User: The target is a DUF3828 domain-containing protein from Lewinellaceae.

Target sequence: MRSIVYFFLLGAFAAVYACSSEAETPEQFVDRLIPILQEKNEDLLFETFVSKQELRDLLELVVPPDLPAHQLDTRVEELWKAALEDKGNMMRRFLRAGVSDWNLATVDSISKRQAPQTAYDGTPLKSEELELADITIHFTYQGEKKTMTINCLQIHQGPWKMANYPEMEEAD

Starting minibinder: MEEDIKEVKEILEKERKKLGWNIAVLIIQSIVILYLELQNRENYKGDGPKFKSKEDLLEYYNKLMKKYKEEYEKNK

Co-folded model of the target and the binder:
Amino acid sequence: MRSIVYFFLLGAFAAVYACSSEAETPEQFVDRLIPILQEKNEDLLFETFVSKQELRDLLELVVPPDLPAHQLDTRVEELWKAALEDKGNMMRRFLRAGVSDWNLATVDSISKRQAPQTAYDGTPLKSEELELADITIHFTYQGEKKTMTINCLQIHQGPWKMANYPEMEEAD
Amino acid sequence: MEEDIKEVKEILEKERKKLGWNIAVLIIQSIVILYLELQNRENYKGDGPKFKSKEDLLEYYNKLMKKYKEEYEKNK
């Protein structure tokens, strides 16, 4: 099957792929996250956390290089089971510290701070393969200034993923 | 040695449940567990750390956790 429309769609796909090859910014991550919290969409929230494959990719960067693949796979399965068992509690972590409805929140600013990361021997990992960072959302909730800080990671300059539950604080 | 491995895994799992979902903690614990299991194999030839006892292994784990916590606190 050949048509001008088919070639145009391929060209559009390539342009979108080329744009998406740039690393997702913290602002783009928050733009994805806030609607999920507003809608209380537990399934989409779970997908903003590290995936099973991303967990495997992360462990490959930091475990002994002579480790048999099946031992790594077994450990990944164990960790993923734990993640699935905790899925039902994730949304509650974002509905705390006086915040019960993200539709009442206005994002004021977003900041990123490099978090510590090392290989198994203490060597710092290159950011292009892995970046760990605290992403801080400064927001106003019903007239009060608050912050939410999430430890996040980005593997191979892909989408930002949450690696921990949020820490929510009152701003001064 | 196999009893030490199981005991260490139980200690680490208890700490994981107390700390919650934290990828850095999960990575550190996985490093420790996987090195312990690899070292216990008869044909292990790697040049990673070698542990003589449960206490050596827990000391290594605590060293990694301390380094993580100190670097995290510096970044606030």
């Amino acid at each position: 099957m050949r048509s001008i429309v088919y070639f145009f769609l391929l060209g559009a796909f390539a342009a979108v792929y080329a744009c998406s090859s740039e690393a997702e910014t913290p602002e783009q991550f928050v733009d994805r996250l806030i609607p999920i919290l507003q809608e209380k969409n537990e399934d989409l929230l779970f997908e903003t956390f590290v995936s099973k494959q991303e967990l495997r990719d992360l462990l490959e960067l930091v475990v002994p290089p002579d480790l048999p693949a099946h031992q790594l796979d077994t450990r990944v399965e164990e960790l993923w089971k734990a993640a699935l068992e905790d899925k039902g509690n994730m949304m509650r972590r974002f509905l705390r510290a006086g915040v019960s409805d993200w539709n009442l929140a206005t994002v004021d600013s977003i900041s990123k701070r490099q978090a510590p990361q090392t290989a198994y021997d203490g060597t710092p990992l290159k950011s292009e393969e892995l970046e760990l960072a605290d992403i801080t959302i400064h927001f106003t909730y019903q007239g009060e200034k608050k912050t939410m800080t999430i430890n996040c990671l980005q593997i191979h300059q892909g989408p930002w993923k949450m690696a921990n539950y949020p820490e929510m604080e009152e701003a001064d | 040695m196999e009893e030490d491995i199981k005991e260490v895994k139980e200690i680490l799992e208890k700490e994981r449940k107390k700390l919650g979902w934290n990828i850095a903690v999960l990575i550190i614990q996985s490093i420790v567990i996987l090195y312990l299991e690899l070292q216990n194999r008869e044909n292990y030839k790697g040049d990673g750390p070698k542990f003589k006892s449960k206490e050596d292994l827990l000391e290594y784990y605590n060293k990694l956790m301390k380094k993580y916590k100190e670097e995290y606190e510096k970044n606030k």

Expert: Nothing here is measured in a lab: the structures are predicted, and each effect is judged by a computed interface score.

User: The first mutant has glutamate in place of Leu34 and asparagine in place of Lys76. Leu34, in the binder's second helix, rests on the target's Val63, Leu67, Gln71 and Arg75; Lys76 grazes its Arg113. What happens?

Expert: The modelled interface deteriorates, leaving no reliable pose. Losing leucine's hydrophobic contacts may contribute, but the two changes cannot be separated.

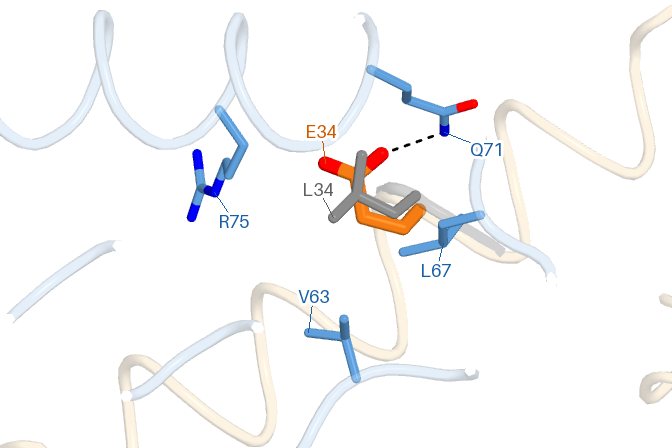
Glutamate in place of Leu34 near Val63, Leu67, Gln71 and Arg75, with the old side chain gray, the new orange and target residues blue. These views use one predicted model apiece and draw its polar contacts as dashes; a bond that most other predictions lack is treated as absent in the text.

User: What about lysine in place of Asn22, a loop residue against the target's Asn164, and phenylalanine in place of Leu38, against its Pro64?

Expert: The score is essentially unchanged, so the parent sequence stays. Lys22 pairs with the target's Glu167 and Phe38 lies on its Leu67 and Pro68, but binder Ile23 loses a backbone hydrogen bond to target Ala163. Gains and losses may cancel.

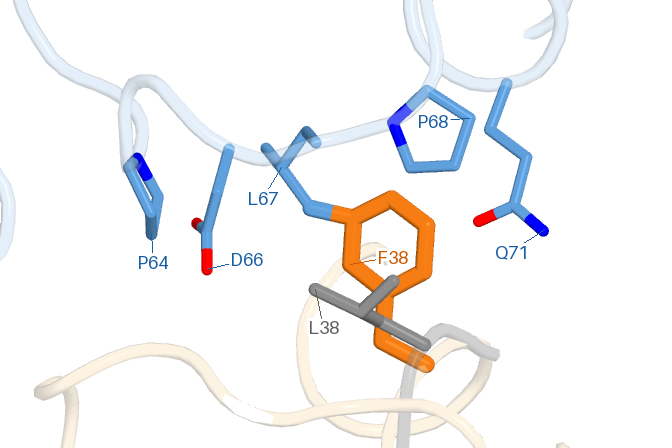
Phenylalanine in place of Leu38, with target Pro64, Leu67 and Pro68.

User: Take tyrosine in place of Ile27, and phenylalanine in place of both Glu71 and Asn75. Ile27 meets the target's Leu58 and Leu59; the others, in the third helix, sit by its Pro116.

Expert: This mutant is inferior by the score and has no trustworthy placement. Any of the bulky rings might crowd the interface.

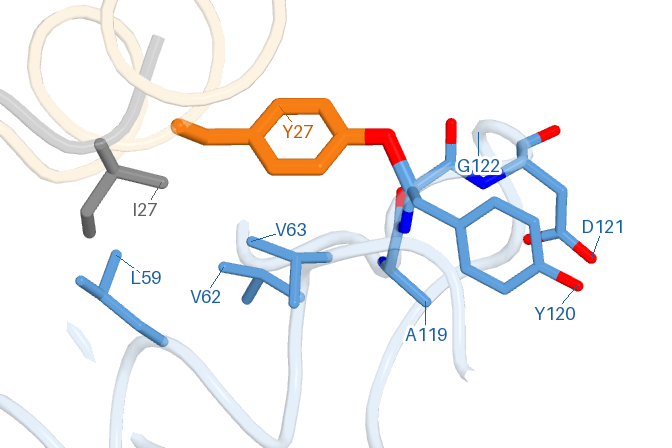
Tyrosine in place of Ile27, with target Leu59, Val62 and Tyr120.

User: And threonine in place of Leu26, tryptophan in place of Glu37 and leucine in place of Lys45? Leu26 contacts the target's Leu79; the others brush its Gln71 and Asp66, respectively.

Expert: They are predicted to weaken binding. With no dependable pose, the cause stays unclear.

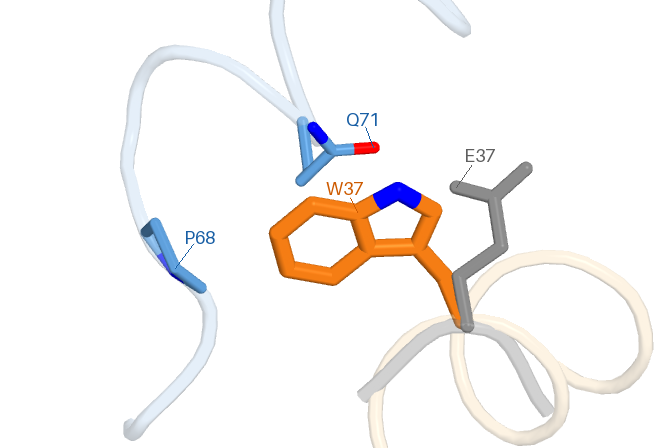
Tryptophan in place of Glu37, with target Pro68 and Gln71.

User: Suppose we have glycine in place of Trp21, leucine in place of Ser30 and, again, glutamate in place of Leu34. Trp21 lies against the target's Phe49, Ala83 and Tyr165, and Ser30 hydrogen-bonds to its Arg75.

Expert: The modelled interface holds level, and the parent sequence is retained. The binder shifts: Gly21 makes a backbone hydrogen bond to target Asn164, Leu30 leans on target Arg75, and Glu34 forms a salt bridge with that arginine. Polar contacts may offset lost packing, so glutamate's effect seems to depend on context.

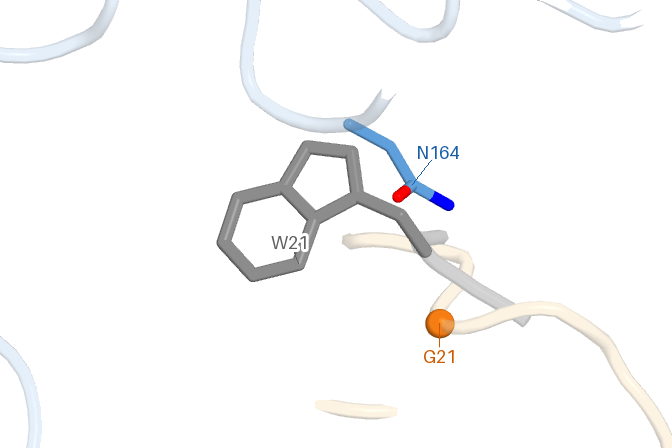
Glycine in place of Trp21 near target Asn164, with the old binder overlaid on the new pose.

User: How about lysine in place of Ile31, which touches the target's Val62 and Tyr120, and phenylalanine in place of Arg41, which skims its Pro68, His70 and Gln71?

Expert: The modelled interface improves greatly, making this the parent sequence. Lys31 still packs against target Val62, hydrogen-bonds to its backbone and forms a salt bridge with target Asp121. Phe41 rests on target Gln71. Lysine's long, charge-tipped chain plausibly suits this partly greasy, partly acidic spot, though either change could contribute.

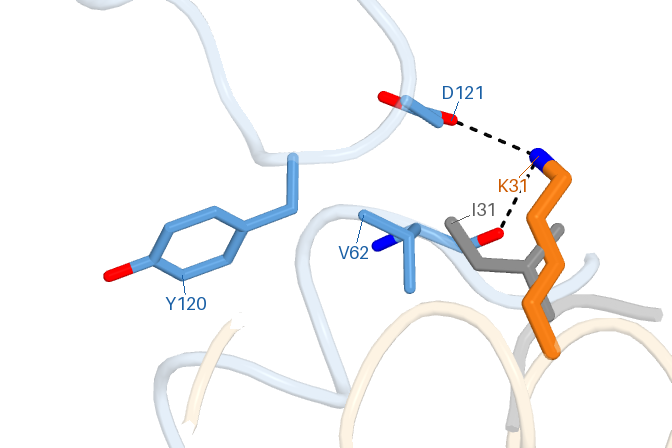
Lysine in place of Ile31, with target Val62, Tyr120 and Asp121.

User: Now consider arginine in place of Leu26, valine in place of Tyr44 and aspartate in place of Asn75. Leu26 sits on the target's Leu79, Tyr44 grazes its Pro64 and Asp66, and Asn75 contacts its Arg113 and Pro116.

Expert: The mutant is far inferior by the score, with no credible pose. A charge beside hydrophobic target Leu79 is one possible cause.

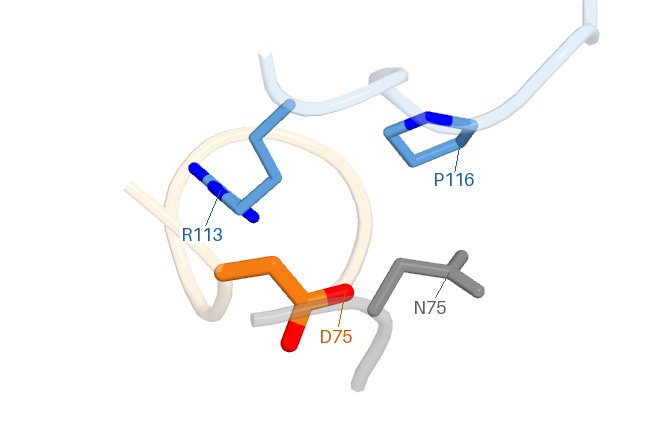
Aspartate in place of Asn75, overlaid on the parent pose near target Arg113 and Pro116.

User: What of valine in place of both Ile23 and Ile33, with phenylalanine in place of Leu34? Ile23 contacts the target's Val50, Tyr120 and Ala163, Ile33 brushes its Arg75, and Leu34 sits among its Leu59, Leu67, Gln71 and Arg75.

Expert: Binding is predicted to weaken sharply. The binder moves: Val23 leaves target Val50 and Tyr120, Val33 has no steady contact, and Phe34 trades target Leu59 and Gln71 for Val63 and Leu72. The larger ring may displace the helix.

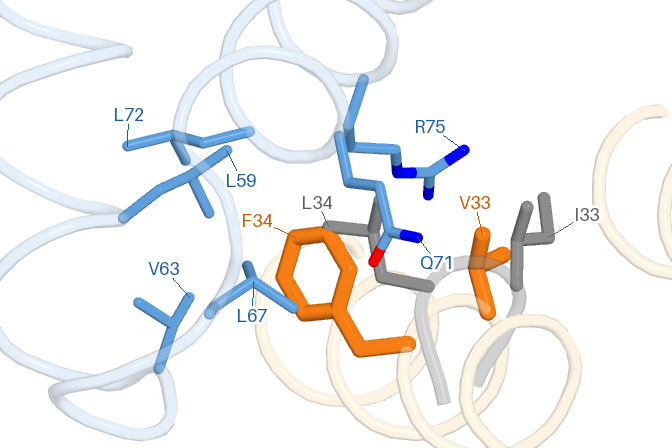
Phenylalanine in place of Leu34 and valine in place of Ile33, with target Leu59, Leu67 and Arg75.

User: Next come phenylalanine in place of Trp21, alanine in place of Leu26 and arginine in place of Tyr72. Trp21 occupies the target's patch around Phe49, Met90 and Tyr165, Leu26 touches its Leu79, and Tyr72 hydrogen-bonds to its Asp134 and Asn151.

Expert: This combination is superior by the score and becomes the parent sequence. Phe21 keeps much of that patch and adds target Val50, while Ala26 still reaches Leu79. Arg72 forms salt bridges with target Asp134 and Glu167, so complementary charge may help. The binder's Lys17 and Lys18 also gain backbone hydrogen bonds to target Arg93.

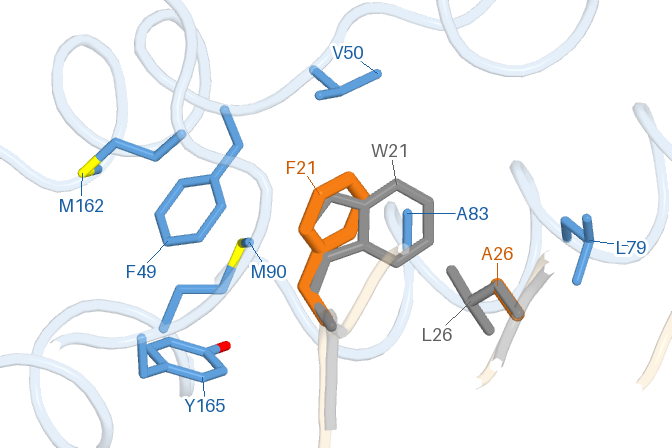
Phenylalanine in place of Trp21 and alanine in place of Leu26, with target Phe49, Val50, Leu79 and Tyr165.

User: And lysine in place of Glu13, isoleucine in place of Ala24 and tyrosine in place of Leu34? Glu13 skims the target's Ala82, Ala24 meets its Tyr120, and Leu34 nestles by its Leu59, Val63, Leu67 and Arg75.

Expert: The modelled interface deteriorates severely, and no pose is convincing. Crowding at binder position 24 or 34 is plausible but unproven.

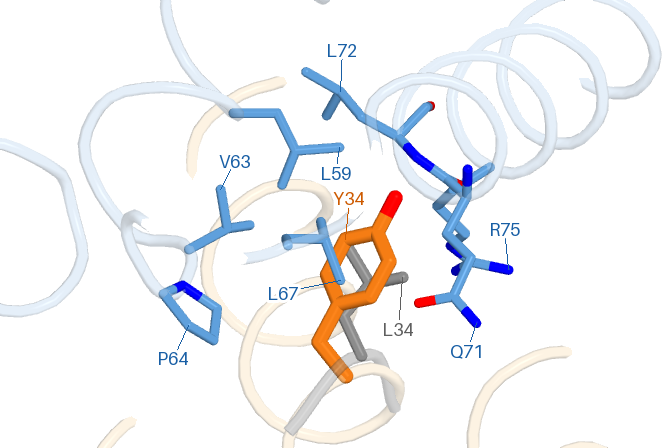
Tyrosine in place of Leu34, overlaid on the parent pose near target Leu59, Val63 and Arg75.

User: Take valine in place of Ile23 again, by the target's Val50, Tyr120 and Ala163, with proline in place of Glu42, a loop residue lacking steady contact.

Expert: The result is inferior by the score. Val23 keeps its backbone bond to target Ala163 but loses Tyr120, and the binder's bonds to target Arg93 vanish. Valine may be too short, although Pro42, still making no steady contact, could distort its loop.

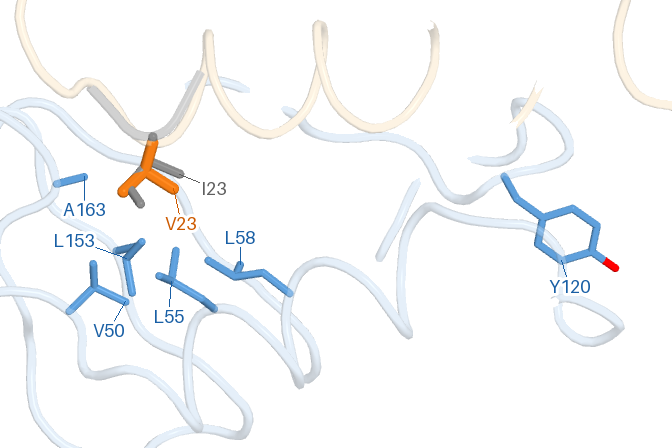
Valine in place of Ile23, with target Val50, Tyr120 and Ala163.

User: What follows from leucine in place of Lys18, which bonds to the target's Arg93, and tyrosine in place of Arg72, which pairs with its Asp134 and Glu167?

Expert: These are predicted to weaken binding greatly. The pose moves, neither new residue holds a steady contact, and binder Phe21 leaves target Phe49 and Val50. Lost salt bridges may matter, but earlier parents tolerated Tyr72, so Leu18 could share responsibility.

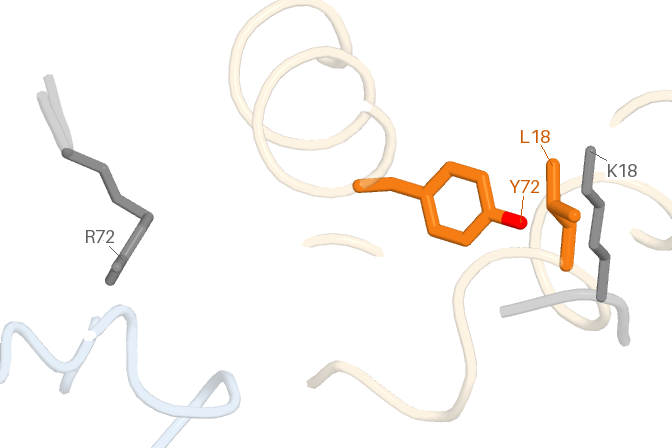
Tyrosine in place of Arg72 and leucine in place of Lys18, overlaid on the new pose, with no target residue close enough to draw.

User: Consider glutamine in place of Tyr35, alanine in place of Leu36 and aspartate in place of Phe41. Tyr35 lies on the target's Val63 and Pro64, Leu36 has no steady partner, and Phe41 brushes its Gln71.

Expert: The modelled interface improves, and this mutant takes over as the parent sequence. Gln35 only grazes target Pro64, while Ala36 and Asp41 make no steady contact, which leaves the gain largely unexplained. Elsewhere, binder Lys9 pairs with target Glu78, though near the like-charged Arg75.

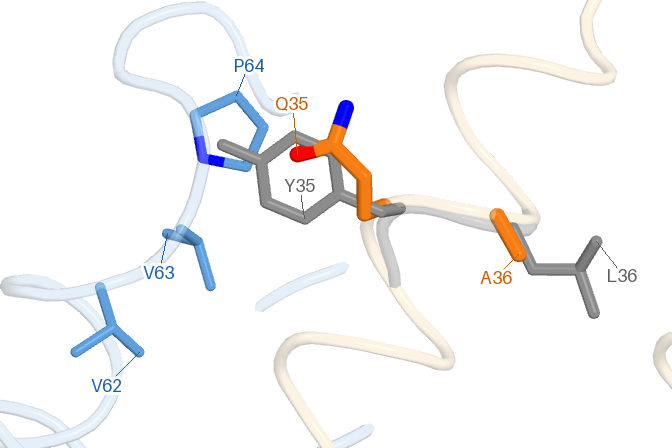
Glutamine in place of Tyr35 and alanine in place of Leu36, with target Val62, Val63 and Pro64.

User: What about leucine in place of Ile23, valine in place of Ile27 and glutamate in place of Gln29? Ile23 contacts the target's Val50, Tyr120 and Ala163, Ile27 its Leu58, Leu59, Val62 and Tyr120, and Gln29 skims its Arg75.

Expert: Predicted binding hardly moves, so the parent sequence stands. Leu23 and Val27 preserve those contacts, and Glu29 forms a salt bridge with target Arg75. Packing lost by binder Phe21 and Leu34 may offset that gain.

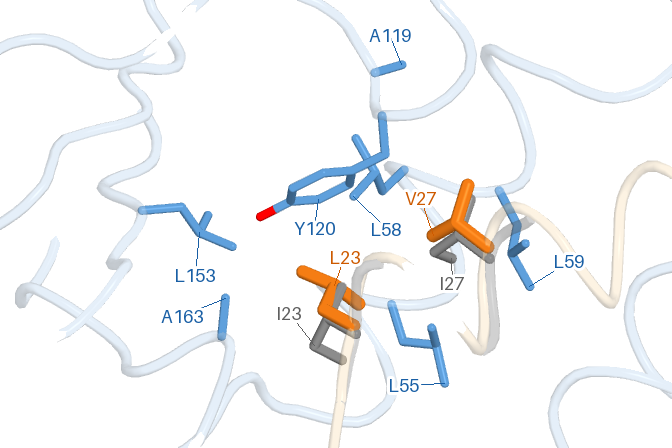
Leucine in place of Ile23 and valine in place of Ile27, with target Leu58, Leu59, Tyr120 and Ala163.

User: And asparagine in place of Gln29, leucine in place of Lys67 and glutamine in place of Glu71? Gln29 grazes the target's Arg75, Lys67 brushes its Asp121 and Gly122, and Glu71 rests on its Pro116.

Expert: By the score, this mutant is far inferior. The binder shifts and loses its bonds to target Arg93. Asn29 and Gln71 make only glancing contact, and Leu67 nothing steady. Such peripheral changes do not readily explain so large a drop.

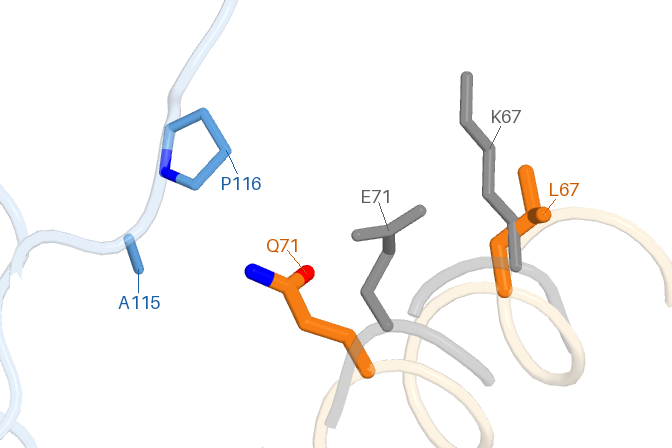
Glutamine in place of Glu71 and leucine in place of Lys67, overlaid on the new pose near target Ala115 and Pro116.

User: Which design is best overall, and what does this target want?

Expert: The best carries Phe21, Ala26, Lys31, Gln35, Ala36, Asp41 and Arg72. Its interface is confidently modelled and far superior to the start by the score.

Final sequence: MEEDIKEVKEILEKERKKLGFNIAVAIIQSKVILQAELQNDENYKGDGPKFKSKEDLLEYYNKLMKKYKEEREKNK

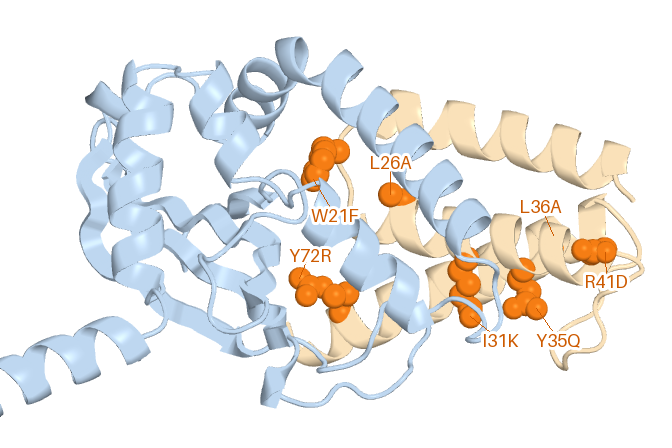
The final complex, with the target pale blue, the binder pale orange and changed side chains as orange spheres.

The predictions favor a hydrophobic center: binder Phe21 against target Phe49, Val50, Met90 and Tyr165; isoleucine or leucine at 23, backbone-bonded to target Ala163; isoleucine or valine at 27, against target Leu58 and Leu59; and leucine at 34, by target Leu67 and Arg75. Alanine suffices at 26. Around that center, they favor positive charges facing target acids: Lys31 toward Asp121 and Arg72 toward Asp134.

They disfavor mutants with aromatic rings at binder positions 27 or 34, valine at 23, or threonine or arginine at 26. Every change came with others, so these preferences remain inferences.